Scientist: The target is a Wzt C-terminal domain-containing protein from the PVC group.

Target sequence: MKIEVFALCDAATDNHGKLNILGTFDQIYSAKVPVVHPACAIAMRLRFDKMEEGVHKVNLQLVNPDGIPVFQPMEGEVHPRMGADVGSVAVNLILNFQHVKFDEYADYQINLAIDDVALAALPLRVRQMPSPRPA

Starting binder: MSFLYGFAMNEGVVKAVFRARIPEEEAEHVEEMVREFLRRNGISEEDIEELDIEIEPEEDGYSRLKITVKRR

Computed backbone of the complex, before any changes:
Amino acid sequence: MKIEVFALCDAATDNHGKLNILGTFDQIYSAKVPVVHPACAIAMRLRFDKMEEGVHKVNLQLVNPDGIPVFQPMEGEVHPRMGADVGSVAVNLILNFQHVKFDEYADYQINLAIDDVALAALPLRVRQMPSPRPA
Amino acid sequence: MSFLYGFAMNEGVVKAVFRARIPEEEAEHVEEMVREFLRRNGISEEDIEELDIEIEPEEDGYSRLKITVKRR
């Protein structure tokens, strides 16, 4: 199994197997904490070989610098369909975050595991917005 | 309150199952959010063999969410 796409973005859609990815980012700026980010998405395309047909577990975590999850990790399963004349199949997966609360300015991380193997990570930095200073 | 939901969207997937914890107050809206997401991604009801959304209350103001989508 290989990861062809793994991105944090403002939004993603799947148009008949084509991933549309809008606005990839890795930083959130806020004047204060805690801050709630209203919505964003993780877009993925996972490539499974013919030999890998079957159930595959997906685990996604958003962790703080101490490795503590910001919310309960997502767990899921995907069952790729292998067509008769293909050597591999791609699976598009879109995960939507709603109202994500960040309690502190910090360097967070989004960790992806497939079949209990840690495969990839994305940085997400929550930074203080420079406040306008009174003159 | 943070929550996450998702789907595998293309024809390369027969079935997908997702589990998350969601705020209890969001539970009543989650089915419409899921159905709207499927419509936006061009997945018609005739392509779906099973859509099951299970929500079980928990004591701390959260519910457990399980979404199962199976394509024909």
């Amino acid at each position: 199994m290989k990861i062809e796409v793994f991105a944090l973005c403002d939004a993603a859609t799947d148009n008949h197997g084509k991933l549309n990815i809008l606005g990839t980012f890795d930083q959130i700026y806020s004047a204060k904490v805690p801050v709630v980010h209203p919505a964003c998405a993780i877009a993925m395309r996972l490539r499974f070989d013919k030999m890998e047909e079957g159930v595959h577990k997906v685990n996604l975590q958003l962790v703080n610098p101490d490795g503590i999850p910001v919310f309960q990790p997502m767990e899921g399963e995907v069952h790729p369909r292998m067509g008769a004349d293909v050597g591999s199949v791609a699976v598009n997966l879109i995960l939507n975050f709603q109202h994500v609360k960040f309690d502190e300015y910090a360097d967070y991380q989004i960790n992806l595991a497939i079949d209990d193997v840690a495969l990839a990570a994305l940085p997400l930095r929550v930074r203080q917005m420079p406040s306008p200073r009174p003159a | 309150m943070s929550f996450l939901y998702g789907f595998a969207m293309n024809e390369g997937v027969v079935k997908a199952v997702f589990r998350a914890r969601i705020p209890e107050e969001e539970a009543e809206h989650v089915e419409e959010m899921v159905r709207e997401f499927l419509r936006r991604n061009g997945i018609s009801e005739e392509d779906i063999e099973e859509l099951d959304i299970e929500i079980e209350p928990e004591e701390d103001g959260y519910s457990r969410l399980k979404i199962t989508v199976k394509r024909r």

All structures and mutation effects here are computed predictions, not measurements.

What does changing binder Arg21 to Tyr do?

Colleague: It is expected to hurt badly. Arg21, on the binder's second strand, hydrogen-bonds to target Gln72 and rests against it. With tyrosine, no reliable binding pose is predicted. A rigid ring probably cannot reproduce arginine's flexible, polar reach.

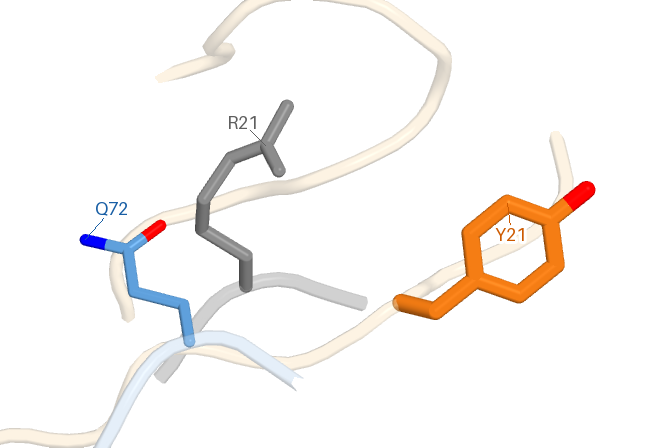
Arg21 to Tyr, overlaid on the earlier pose, with the old side chain gray, the new one orange and target Gln72 blue. Throughout, dashed lines are the polar contacts of just the one model drawn; a bond that most other predictions lack is treated as absent in the text.

Scientist: What about binder Arg71 to Asp?

Colleague: That ranks lower than the start. Arg71, on the fourth strand, has no consistent target contact, yet the complex becomes uncertain when its charge is reversed. The contacts don't explain this.

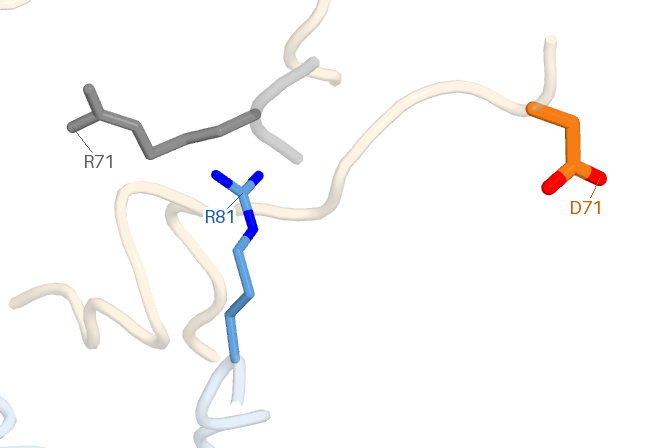
Arg71 to Asp, overlaid on the earlier pose, with target Arg81.

Scientist: And binder Phe37 to Tyr?

Colleague: It is expected to hurt. Phe37, on the first helix, lies against target Ile94, and the variant has no dependable placement. The added hydroxyl may be poorly accommodated beside that nonpolar side chain.

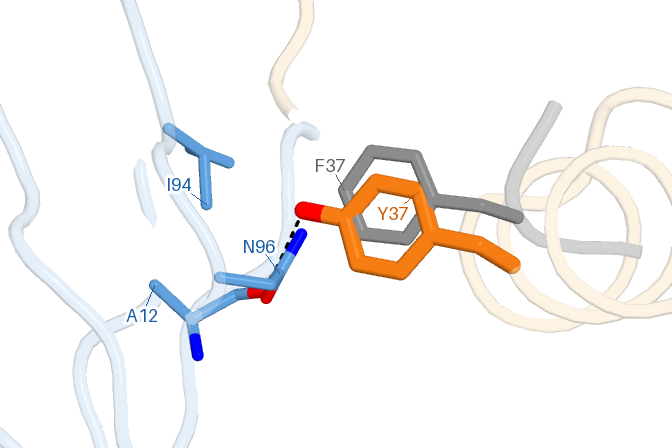
Phe37 to Tyr, with target Ala12, Ile94 and Asn96.

Scientist: How do binder Glu11 to Met and Lys15 to Tyr fare together?

Colleague: The pair ranks lower. Glu11 sits in a loop without a steady partner, while Lys15, on the second strand, touches target His79 and pairs with its backbone. The new pose is uncertain. A ring might disturb that pairing, but either mutation could be responsible.

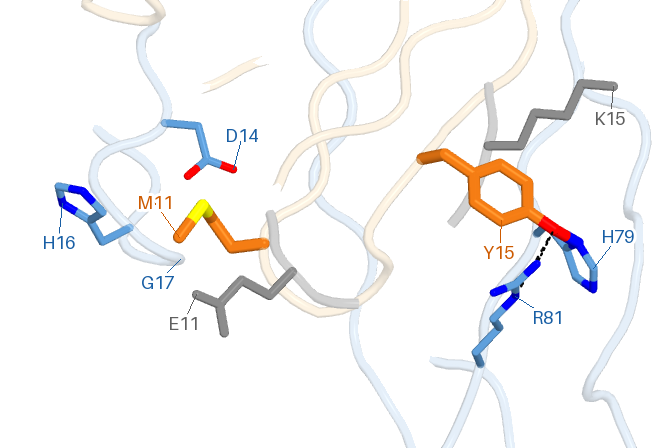
Glu11 to Met and Lys15 to Tyr, with target Asp14, His16, His79 and Arg81.

Scientist: Suppose the step is binder Glu11 to Ala with Ala16 to Arg.

Colleague: That ranks far lower. Ala16, on the second strand, only grazes target Glu77, and the variant cannot be placed with confidence. Arginine may be too bulky here despite the nearby opposite charge, though its effect isn't isolated.

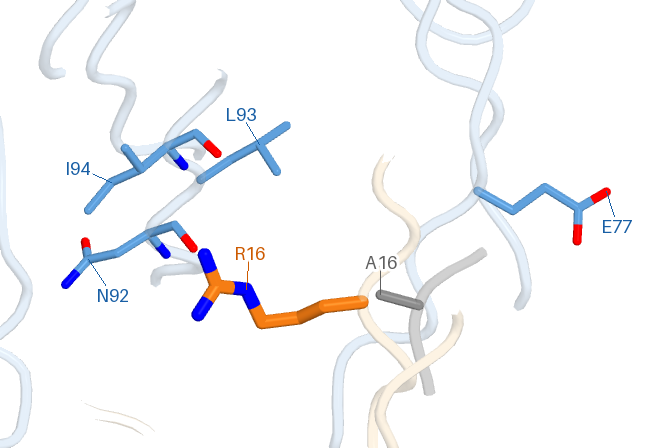
Ala16 to Arg, overlaid on the earlier pose, with target Glu77, Asn92, Leu93 and Ile94.

Scientist: What happens with binder Ser2 to Val?

Colleague: The ranking is about the same, so the mutation isn't kept. Ser2, in the opening loop, touches target Phe71 and hydrogen-bonds to the backbone of His99 and Lys101. Valine keeps Phe71 and trades those bonds for packing against target Phe97 and Val100, while binder Met33 loses target Gln98. The gains and losses may cancel.

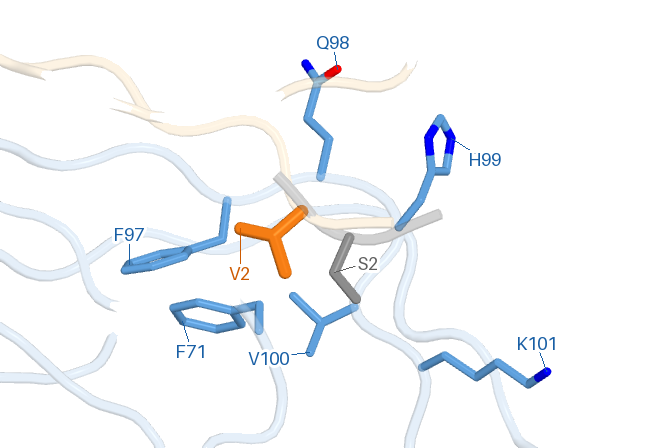
Ser2 to Val, with target Phe71, Phe97, His99, Val100 and Lys101.

Scientist: And binder Asn10 to Phe with Val13 to His?

Colleague: Together they are expected to hurt. Both original residues sit in the loop between the first two strands and touch target Val91. Asn10 also hydrogen-bonds to the backbone of target Ala90 and Asn92, which a phenylalanine side chain cannot do. That may explain why no clear pose emerges, although histidine could contribute.

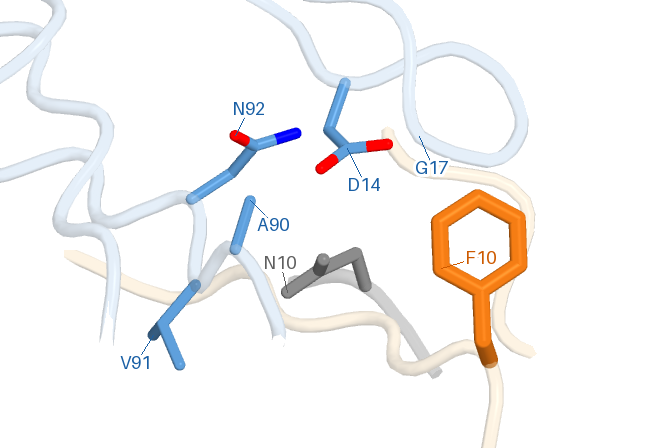
Asn10 to Phe, overlaid on the earlier pose, with target Ala90, Val91 and Asn92.

Scientist: What about binder Ser2 to Gln with Arg19 to Val?

Colleague: They make little difference, and the start remains the running best. Gln2 leans on target Phe71 and Val100 without serine's hydrogen bonds. On the second strand, Val19 keeps arginine's bond to target Glu75, plausibly because it involves only backbone atoms.

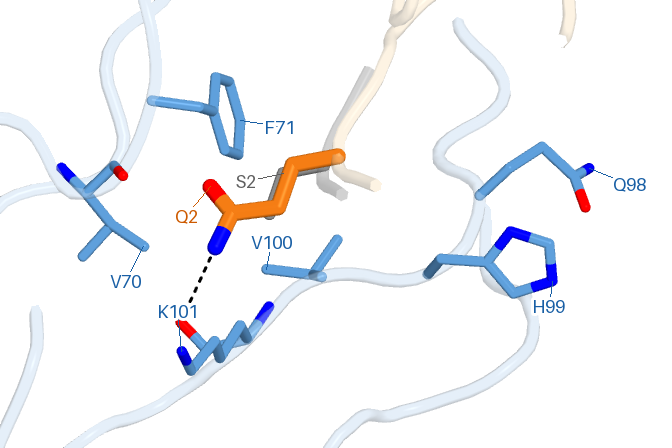
Ser2 to Gln, with target Phe71, His99, Val100 and Lys101.

Scientist: How does binder Phe18 to Tyr compare?

Colleague: It ranks about level and isn't carried forward. Phe18, on the second strand, meets target Met74, Leu93 and Leu95, whereas tyrosine retains only Met74. Contact with the whole nonpolar patch seems dispensable here.

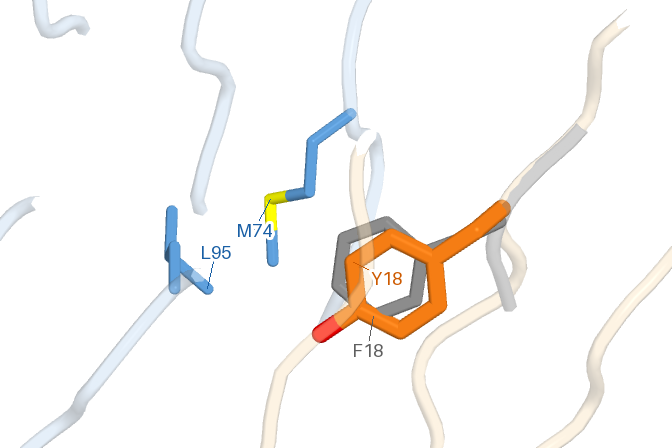
Phe18 to Tyr, with the old binder overlaid on the new pose beside target Met74 and Leu95.

Scientist: And binder Ala8 to Arg?

Colleague: The design ranks much lower. Ala8, on the first strand, lightly brushes target Val78, Val91, Asn92 and Leu93. Arginine leaves the pose unresolved, probably because a long, charged side chain fits poorly in this mostly nonpolar space.

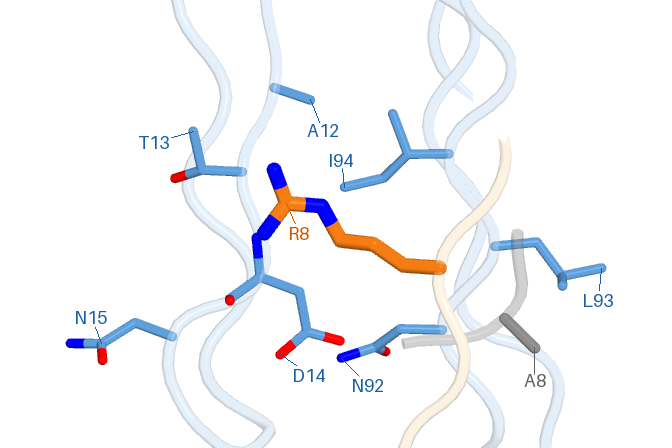
Ala8 to Arg, with target Asp14, Asn92, Leu93 and Ile94.

Scientist: What does binder Leu4 to Glu do?

Colleague: It is expected to hurt severely. From the first strand, Leu4 nestles among target Phe71, Met74, Leu95, Asn96 and Phe97. Glutamate gives no trustworthy pose, likely reflecting the cost of burying a charge among hydrophobic side chains.

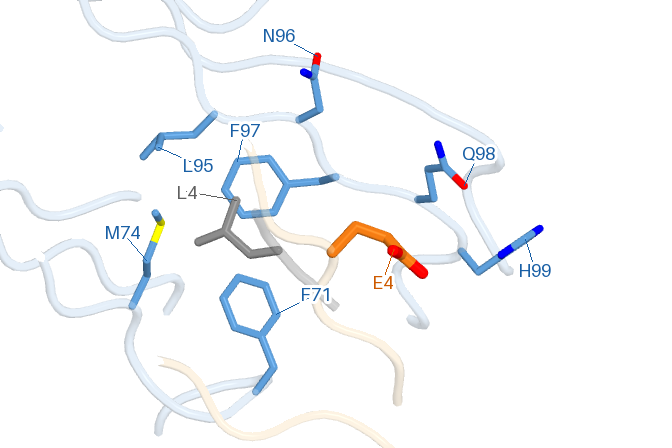
Leu4 to Glu, with target Phe71, Met74, Leu95 and Phe97.

Scientist: How about binder Phe18 to Leu with Phe37 to Ser?

Colleague: This step ranks higher and becomes the running best. Leu18 keeps target Met74 and Leu95 but loses Leu93. Ser37 gives up target Ile94 and just grazes Asn96.

The first strand's contacts also shift. Binder Gly6 gains a backbone bond to target Asn96 as binder Phe7 loses one to Ile94. Binder Phe3 and Tyr5 pick up target His99 and Phe97, respectively, while binder Leu4 leaves Phe71 and Met74. Smaller side chains may let the strand settle differently, but neither mutation can take sole credit.

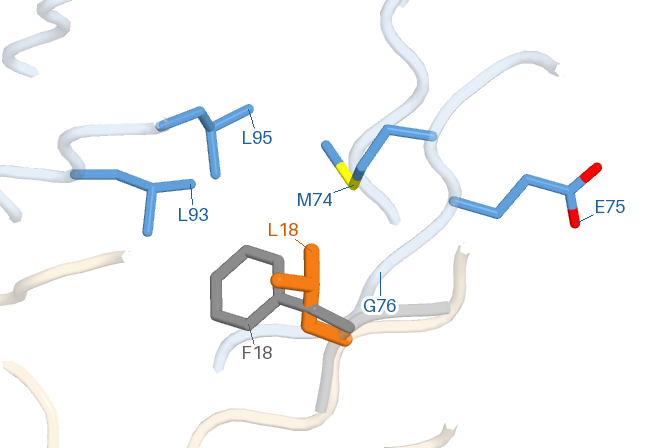
Phe18 to Leu, with target Met74, Leu93 and Leu95.

Scientist: On that design, what about Val14 to Ile with Ala16 to Glu?

Colleague: The ranking falls sharply. Binder Val14, on the second strand, pairs with the backbone of target His79 and touches Arg81, while binder Ala16 skims target Glu77 and Val78. The variant has no settled pose. Both larger, charged replacements for Ala16 accompany large drops, which suggests crowding, though neither is tested alone.

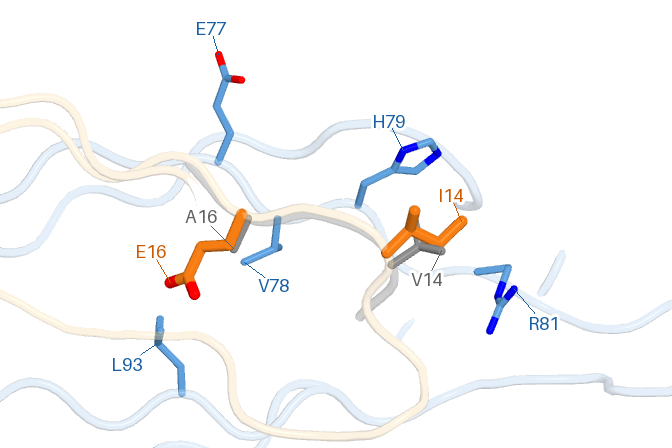
Val14 to Ile and Ala16 to Glu, with target Glu77, Val78, His79 and Arg81.

Scientist: And binder Val14 to Met?

Colleague: It is expected to help, and it joins the running best. Methionine preserves the backbone bond to target His79 and the contact with Arg81, and adds packing against His79. Its longer, flexible side chain probably follows that surface better.

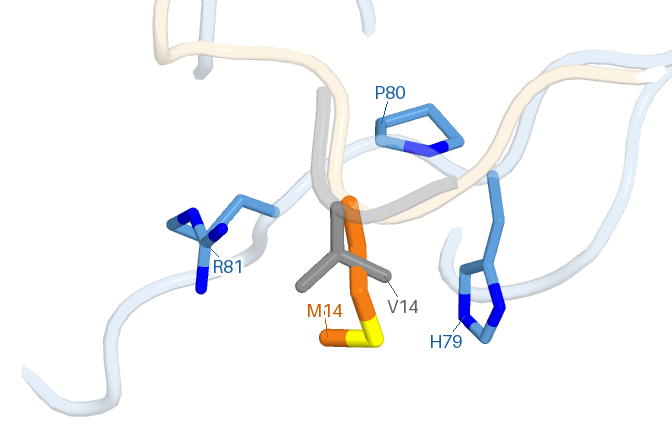
Val14 to Met, with target His79, Pro80 and Arg81.

Scientist: What happens with binder Phe3 to Gly?

Colleague: It ranks far higher and is carried forward. This first-strand position loses its packing against target Gln98 and His99 but keeps its backbone bond to Gln98. Binder Glu26, on the first helix, now hydrogen-bonds to both and rests against Gln98, while binder Ser2 loses its bonds to target His99 and Lys101. Removing the ring apparently makes room for a better polar partner.

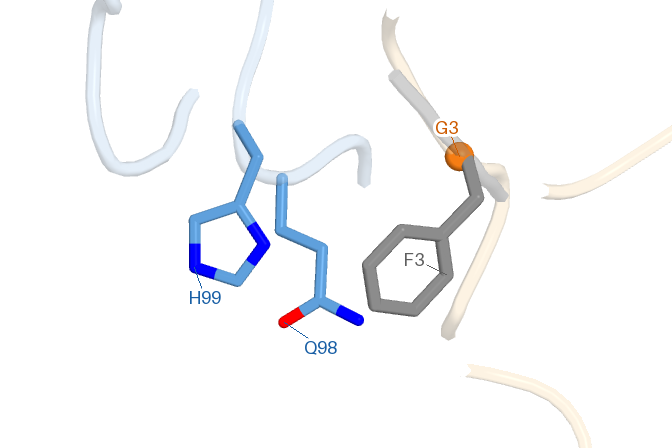
Phe3 to Gly, with target Gln98 and His99.

Scientist: How do binder Leu4 to Val and Arg72 to Lys fare?

Colleague: They rank far below the running best. Leu4 sits against target Leu95 and Phe97, whereas the shorter valine scarcely reaches Asn96 and Phe97. At the binder's end, Lys72 keeps arginine's backbone hydrogen bond to target Arg81. Binder Glu26 loses target Gln98, and binder Arg71 comes near the like-charged Arg81. Lost packing at position 4 is a plausible cause, but the mutations aren't separated.

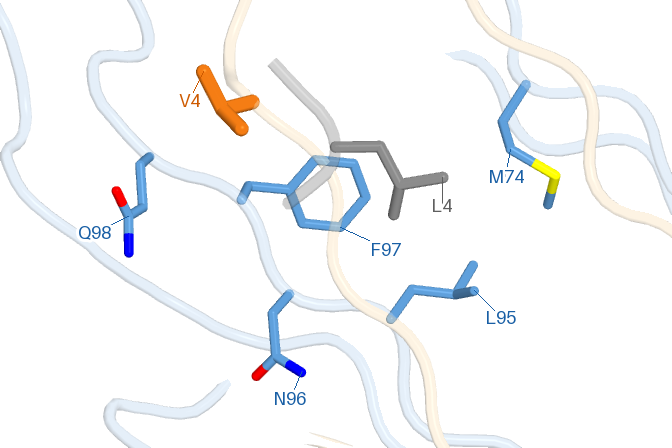
Leu4 to Val, with target Leu95, Asn96, Phe97 and Gln98.

Scientist: And binder Glu26 to Asn?

Colleague: That is expected to hurt greatly. Glutamate's bonds to target Gln98 and His99 disappear, and asparagine makes no lasting contact. Binder Ser2, Phe7 and Asn41 also lose their packing against target Phe71, Leu93 and Thr13, respectively. The shorter, neutral side chain probably cannot span the gap.

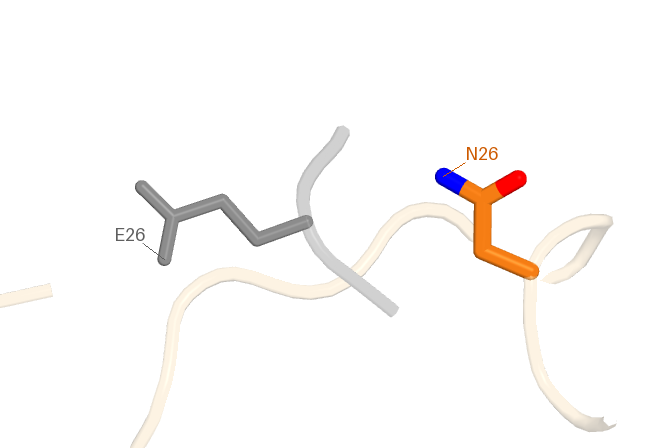
Glu26 to Asn, with the old binder overlaid on the new pose and no target residue close enough to draw.

Scientist: Which design is best overall?

Colleague: The one carrying Phe3 to Gly, Val14 to Met, Phe18 to Leu and Phe37 to Ser. It ranks far above the start, and its interface is confidently predicted.

Its sequence: MSGLYGFAMNEGVMKAVLRARIPEEEAEHVEEMVRESLRRNGISEEDIEELDIEIEPEEDGYSRLKITVKRR

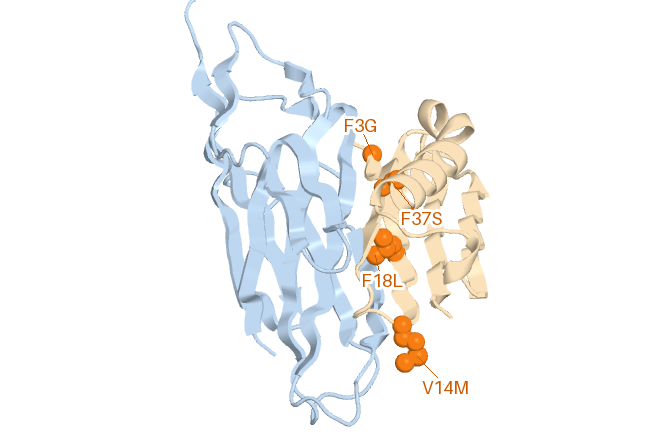
The final complex, with the target pale blue, the binder pale orange and side chains that differ from the start as orange spheres.

Scientist: So what does this target want from a binder?

Colleague: The predictions favor two binder strands pairing with the target's backbone, one along Ile94 to Gln98 and the other along Glu75 to His79. For packing, they favor binder Leu4 against target Leu95 and Phe97, a flexible Met14 against His79 and Arg81, and a largely nonpolar residue 18 against Met74. Among polar residues, they favor binder Glu26 reaching target Gln98 and His99, with glycine at position 3 apparently clearing the way, Arg21 beside target Gln72, and probably Asn10 bonding to the target's backbone.

Binder positions 2 and 19 look tolerant. The predictions disfavor glutamate at position 4, arginine at 8, tyrosine at 21 or 37, asparagine at 26 and aspartate at 71. Less certainly, since the evidence comes from paired mutations, they also disfavor shortening Leu4 or putting a large, charged side chain at position 16.